A surface that mixes nonpolar side chains with charges and exposed backbone poses a chemical problem: a binder has to cover the greasy parts without stranding polar groups away from water. Here that surface spans a helix, strands and loops of a DUF2007 domain-containing protein from an Armatimonadota bacterium.

Target sequence: MEEDVCGQGENLVVVFRAPDEFTANIVRGLLVGEDIPVVIESRQVAMYDGALTMGEGFWGNLVVPEQYAAAAKEIIRVYQEKQPIEPDD

Starting minibinder, 92 residues: SNNMSDKELRKELQKIIGELDKNLLEFLKAWQKKDVKKMKIILDEIEKLIKIMKELIDEIDNKFLKSFFENQYKMFEKNKDILREMFEKAAQ

Backbone model:
Amino acid sequence: MEEDVCGQGENLVVVFRAPDEFTANIVRGLLVGEDIPVVIESRQVAMYDGALTMGEGFWGNLVVPEQYAAAAKEIIRVYQEKQPIEPDD
Amino acid sequence: SNNMSDKELRKELQKIIGELDKNLLEFLKAWQKKDVKKMKIILDEIEKLIKIMKELIDEIDNKFLKSFFENQYKMFEKNKDILREMFEKAAQ
């Protein structure tokens, strides 16, 4: 990787398709807790009136810079395999 | 509980959260393009939105509703701190 994109990369990558707002917030919290900058690209951008999520069956996308994608996907994979309702401290 | 203030506060908080999500995405786009000036402008807007969020949360009467939004507020504060570090590194 050259640094042409300063190691940040131009690409923003979807790492998780959240089925609902609560799941999105849990996963976002996990990623933020590991110092991964993450944003939610949500269909529900304003009110209940963001009904452009049809045909996909999900609430929104969690998006990170590409350089963090592998780490983010690993965190998400562990979360899903442990079926964590709450992480063990 | 027919507290109109809590109902309106929740609606306003949902609106603020949507604006925060939009600005967070715009920050990452500016960071990818090394647009440091735009990063600062967006970061200032994010800070302003988080302050408004905190003020609205402080007015919530229902403690469970308040706690729910306080958890989201903490997440946005932490995410903002990550973005601030990215801005400072880019500005060096």

Binder helix 1 lies against target L12, V39 and P65, and its D21 forms a salt bridge with target R28. Binder helix 3 runs across target R28, V32, D35 and P37. All structures and all gains or losses in binding are computational predictions, with no measurement to confirm them. Each step edits the best design so far, called the template.

## Step 1: two edits in helix 1

E19→K/L25→V is predicted to be beneficial. Binder position 19 has no steady target contact with either charge, and V25 rests on target V39 as the leucine does. Binder W31 gains a contact with target E10, but these small differences do not clearly explain the gain or assign it to either edit. Both enter the template.

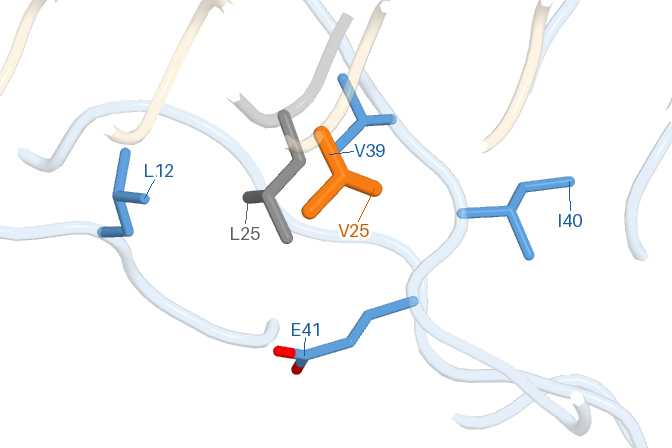
Binder L25→V near target L12, V39, I40 and E41, with the old side chain gray, the new one orange and target residues blue. Here and below, any dashes link polar atoms that lie close in one sampled model; a bond that most other predictions lack is treated as absent in the text.

## Step 2: glutamine and proline in helix 3

F76→Q/I82→P is far inferior by the score, and the complex cannot be modelled with confidence. In the template, binder F76 lies against target R28, while I82 covers target V32, D35 and P37. Losing the aromatic ring could matter, as could a proline interrupting the helix's backbone hydrogen bonds.

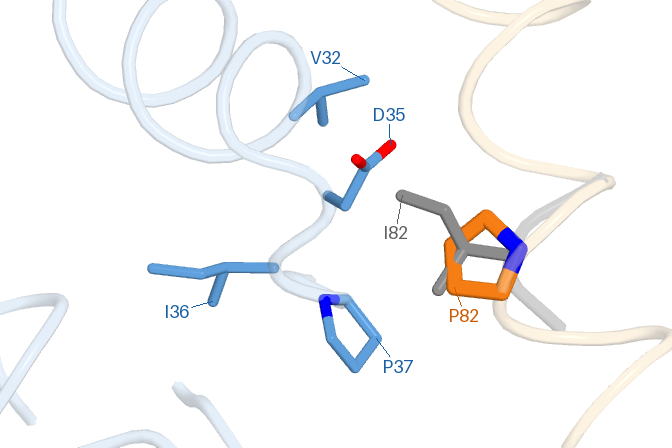
Binder I82→P, overlaid on the earlier pose, with target V32, D35, I36 and P37.

## Step 3: phenylalanine at position 32

Q32→F is predicted to be strongly deleterious, leaving no reliable binding geometry. Binder Q32 hydrogen-bonds to the backbone of target E10 and touches E10 and L12. A phenyl ring cannot make that bond and may be too bulky beside this loop.

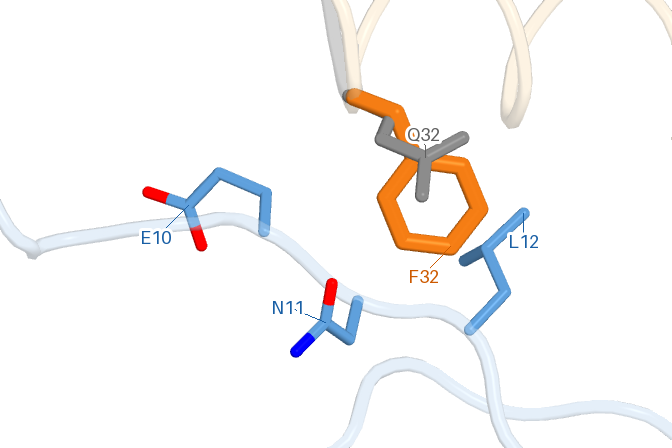
Binder Q32→F, superposed on the earlier pose, beside target E10, N11 and L12.

## Step 4: methionine at position 32

Q32→M also scores as far inferior, again with an uncertain placement. Methionine is flexible and close to glutamine in size, so bulk alone is an unlikely explanation. The edge of the target's E10 loop seems to prefer a polar neighbor.

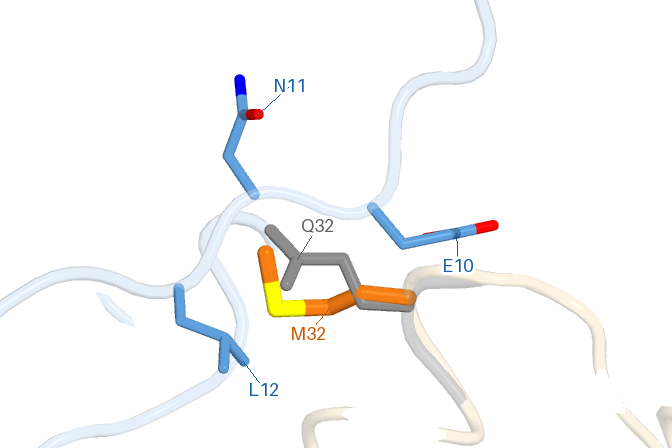
Binder Q32→M on the earlier pose, with target E10, N11 and L12.

## Step 5: polar residues across the interface

For L24→E/W31→K/K34→N/M75→E, the predicted effect is severely deleterious, and no trustworthy complex emerges. The template has binder L24 on target V39, W31 on target E10 and P65, and M75 on target R28 and V32. All become charged, which probably makes them costly to bury. The edits also remove binder K34's salt bridge to target E10, so no single cause stands out.

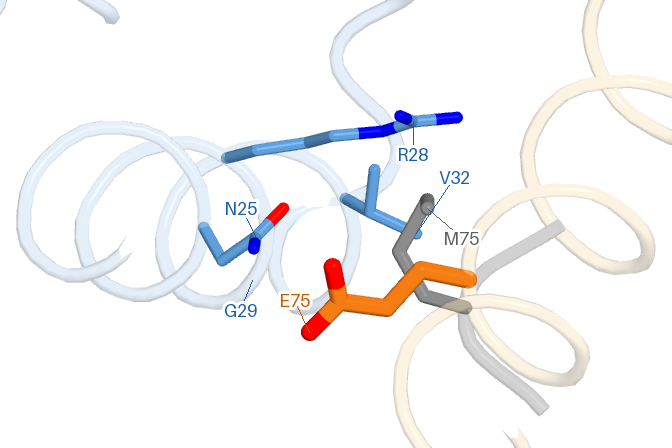
Binder M75→E among target N25, R28, G29 and V32.

## Step 6: two leucines

L24→V/L83→T falls far below the template by the score, with no dependable docking arrangement. Binder L24 contacts target V39, whereas L83 only grazes target P37. Both replacements are shorter and β-branched, so they may weaken packing or the helices themselves.

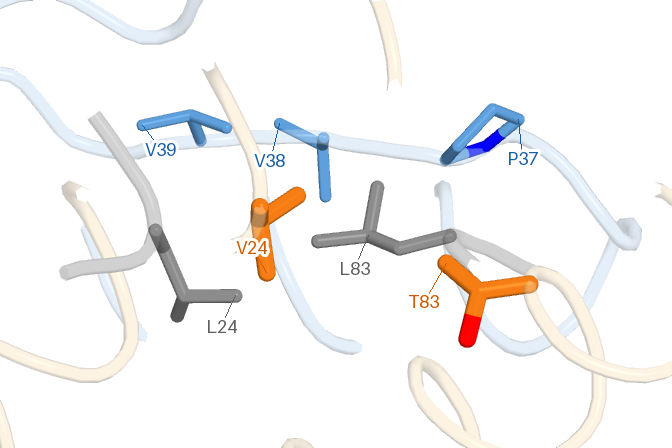
Binder L24→V/L83→T with target P37, V38 and V39.

## Step 7: positions 21, 32, 79 and 86

D21→N/Q32→I/N79→A/M86→I is predicted to be highly deleterious, although the binder still docks. Binder N21 keeps a hydrogen bond to target R28 in place of the salt bridge. Binder I32 touches target E10, N11 and L12, and A79 stays on target V32, but their predecessors' hydrogen bonds to the backbone of target E10 and V38 are gone. Binder I86 remains on target P37, and K34 picks up target C6. The combined loss of polar interactions plausibly outweighs the added packing.

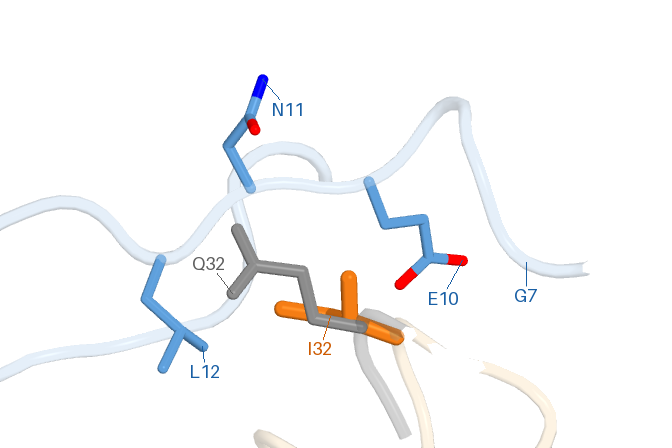
Binder Q32→I beside target G7, E10, N11 and L12.

## Step 8: position 31 and the middle of helix 3

By the score, W31→V/M75→E/F76→M/K78→L is much inferior, and its position on the target is unresolved. It removes the large ring of binder W31 from target E10 and P65. It also replaces binder M75, F76 and K78, which between them cover target R28 and V32. Reduced aromatic surface and a charge next to the valine are both possible causes.

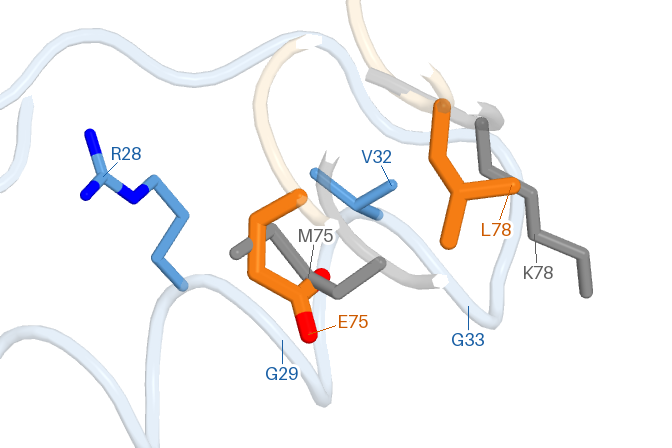
Binder M75→E/K78→L with target R28, G29, V32 and G33.

## Step 9: methionine, aspartate and two aromatics

Q32→M/M75→D/K78→F/I82→W is predicted to be very deleterious. The binder shifts, bringing M32 onto target P65 instead of E10 and L12. Binder D75 gains a salt bridge to target R28 but leaves V32, F78 sits on target V32, and W82 retains only target P37. Binder L28 loses target P65, and N79 loses target V32. The new charge pair evidently does not make up for the other changes.

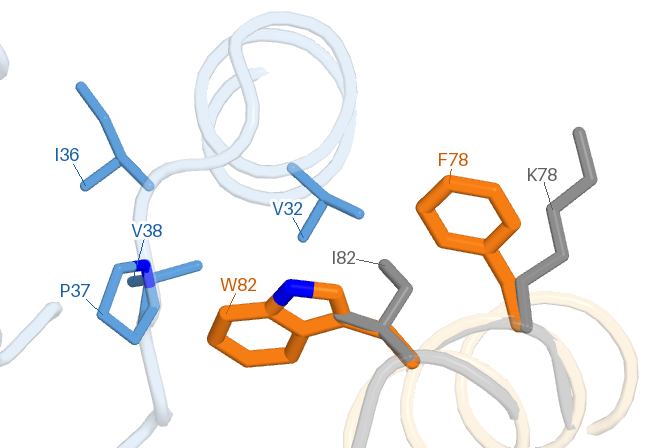
Binder I82→W/K78→F, with the old binder laid onto the new pose, near target V32, I36, P37 and V38.

## Step 10: position 78

K78→F alone is far inferior by the score and gives no convincing bound model. Binder K78 can lay its hydrocarbon stem on target V32 while keeping its charged tip near water and the acidic residues just beyond. A rigid, uncharged ring probably cannot serve both surroundings.

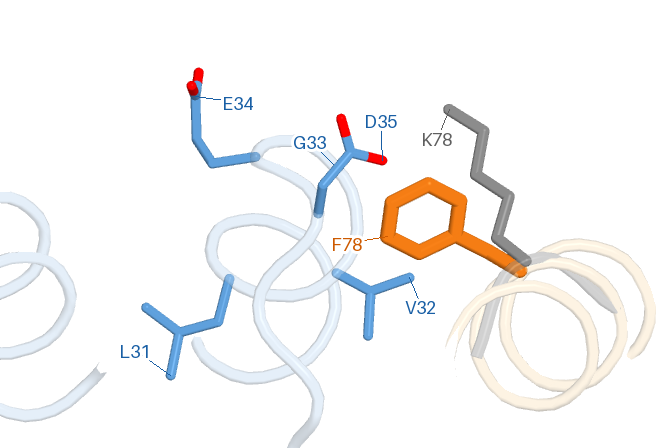
Binder K78→F, overlaid on the earlier pose, with target L31, V32, G33, E34 and D35.

## Step 11: position 76

The prediction for F76→D is strongly deleterious, with no well-defined complex. An aspartate near target R28 might look attractive, but binder F76 offers that arginine a broad surface to lie against. A short carboxylate loses this surface and may also disturb the binder's own packing.

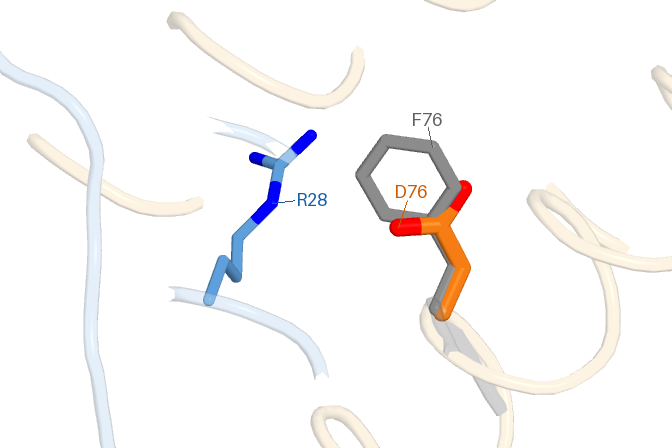
Binder F76→D, placed on the earlier pose, next to target R28.

## Step 12: position 82

I82→L is far superior by the score and joins the template. Binder L82 gives up target V32, keeps D35 and P37, and adds I36. Binder K78 gains a hydrogen bond to the backbone of target V32, while binder Q32 loses its packing against target E10. The two side chains are isomers, so moving the branch point probably improves the fit to this loop, and leucine also suits a helix better.

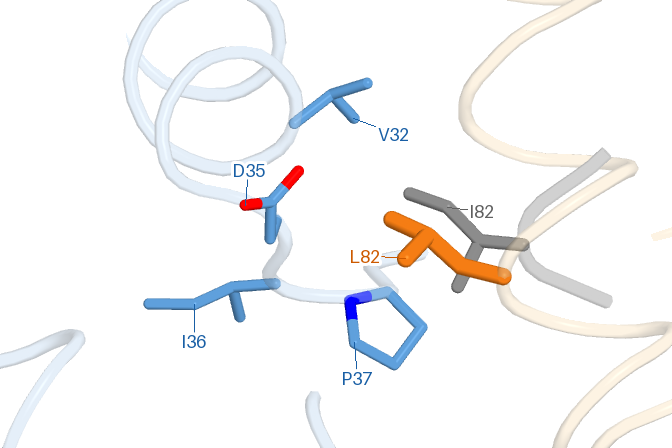
Binder I82→L against target V32, D35, I36 and P37.

## Step 13: positions 25, 28, 32 and 79

V25→L/L28→F/Q32→D/N79→L is predicted to be beneficial, and all four edits are carried forward. Binder F28 keeps the leucine's contacts with target L12 and V39 and extends over P37, V38 and P65. Binder L79 stays on target V32 and trades a hydrogen bond to target V38's backbone for packing on P37. Binder D32 touches target L12, as Q32 does by this stage. The restored L25 keeps target V39 but drops E41, and binder L24 leaves V39. Wider nonpolar coverage is a reasonable explanation, though no edit is isolated.

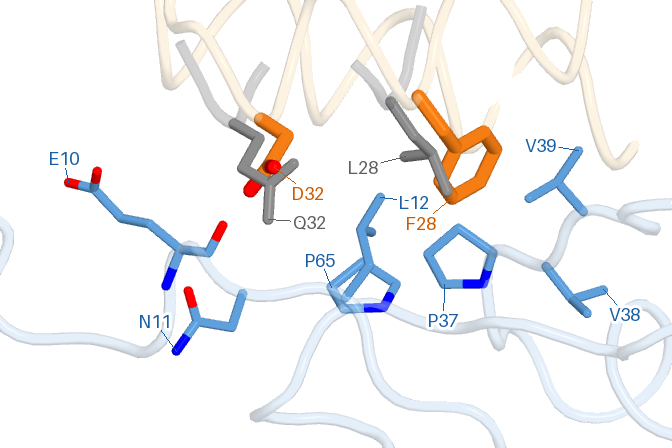
Binder L28→F/Q32→D with target E10, N11, L12, P37, V38, V39 and P65.

## Step 14: asparagine at position 28

F28→N is predicted to be sharply deleterious, and the docking becomes unreliable. Binder F28 spans the nonpolar patch from target L12 and P65 to P37, V38 and V39. A small amide would likely leave much of it uncovered.

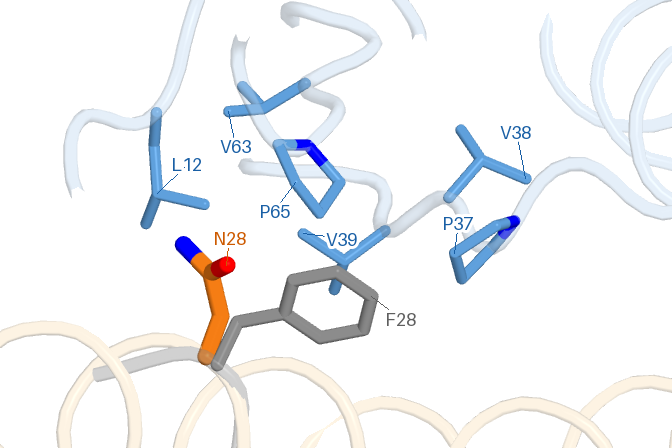
Binder F28→N on the earlier pose, with target L12, P37, V38, V39, V63 and P65.

## Step 15: positions 28, 34, 79 and 82

The score rates F28→H/K34→Q/L79→Q/L82→W far inferior, with no credible placement. Binder K34 has no steady contact in this template, but F28, L79 and L82 converge on target P37. Two become more polar and the third much larger, and any of those changes could spoil the cluster.

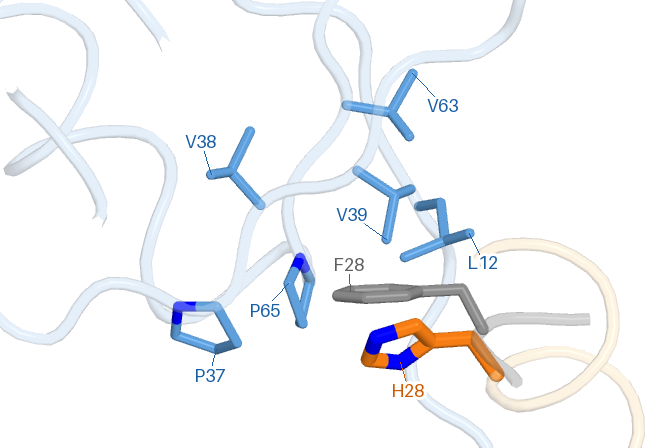
Binder F28→H with target L12, P37, V38, V39, V63 and P65.

## Step 16: asparagine at position 32

D32→N is predicted to be roughly neutral, so the template keeps D32. Both binder residues touch target L12, suggesting that the negative charge is dispensable here.

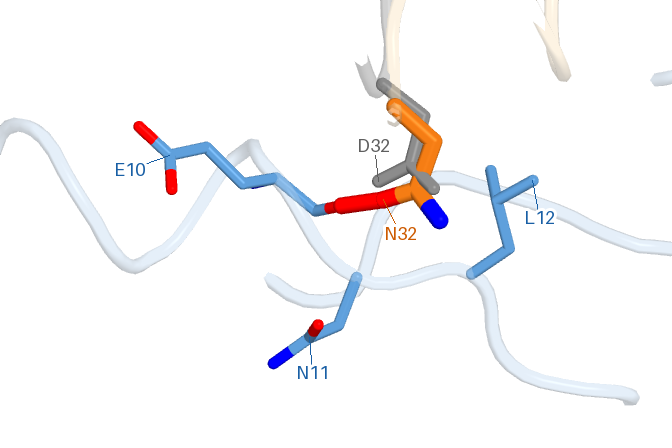
Binder D32→N beside target E10, N11 and L12.

## What this target wants

The best design is the template from step 13, far superior to the start by the score and with a confidently predicted interface. It carries E19→K/L28→F/Q32→D/N79→L/I82→L.

Final sequence: SNNMSDKELRKELQKIIGKLDKNLLEFFKAWDKKDVKKMKIILDEIEKLIKIMKELIDEIDNKFLKSFFENQYKMFEKLKDLLREMFEKAAQ

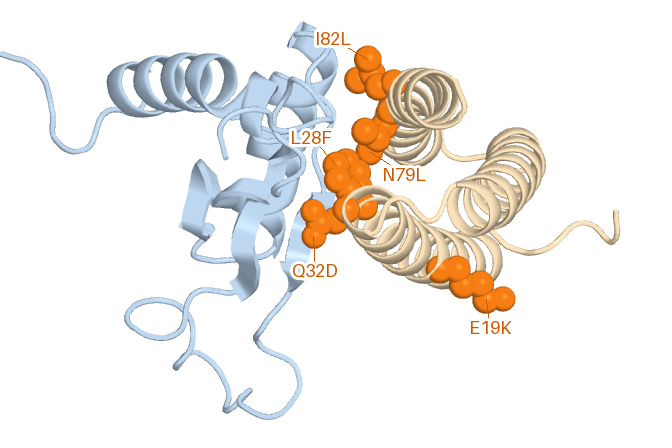
The final complex, with the target pale blue, the binder pale orange and side chains that differ from the start as orange spheres.

The predictions favor nonpolar coverage of the target's strands and the loop around P37. Binder F28 lies at the center, flanked by L25 on target V39 and W31 on target L12 and P65. Binder L79, L82 and M86 gather around target P37, with leucine over isoleucine at 82 the clearest individual gain.

On the target helix, the models favor binder M75 and an aromatic F76 against target R28, with binder D21 supplying the salt bridge. Binder position 78 suits a long, flexible cation: in the final model, K78 touches target V32, hydrogen-bonds to the backbone of G33 and pairs with D35. Binder position 32 appears to want a polar residue, whether charged or not.

On the binder, the single edits argue against phenylalanine or methionine at 32, phenylalanine at 78, aspartate at 76 and asparagine at 28. Acids at 75, proline or tryptophan at 82, and replacements of L24 or W31 also look risky, though they appear only in combinations.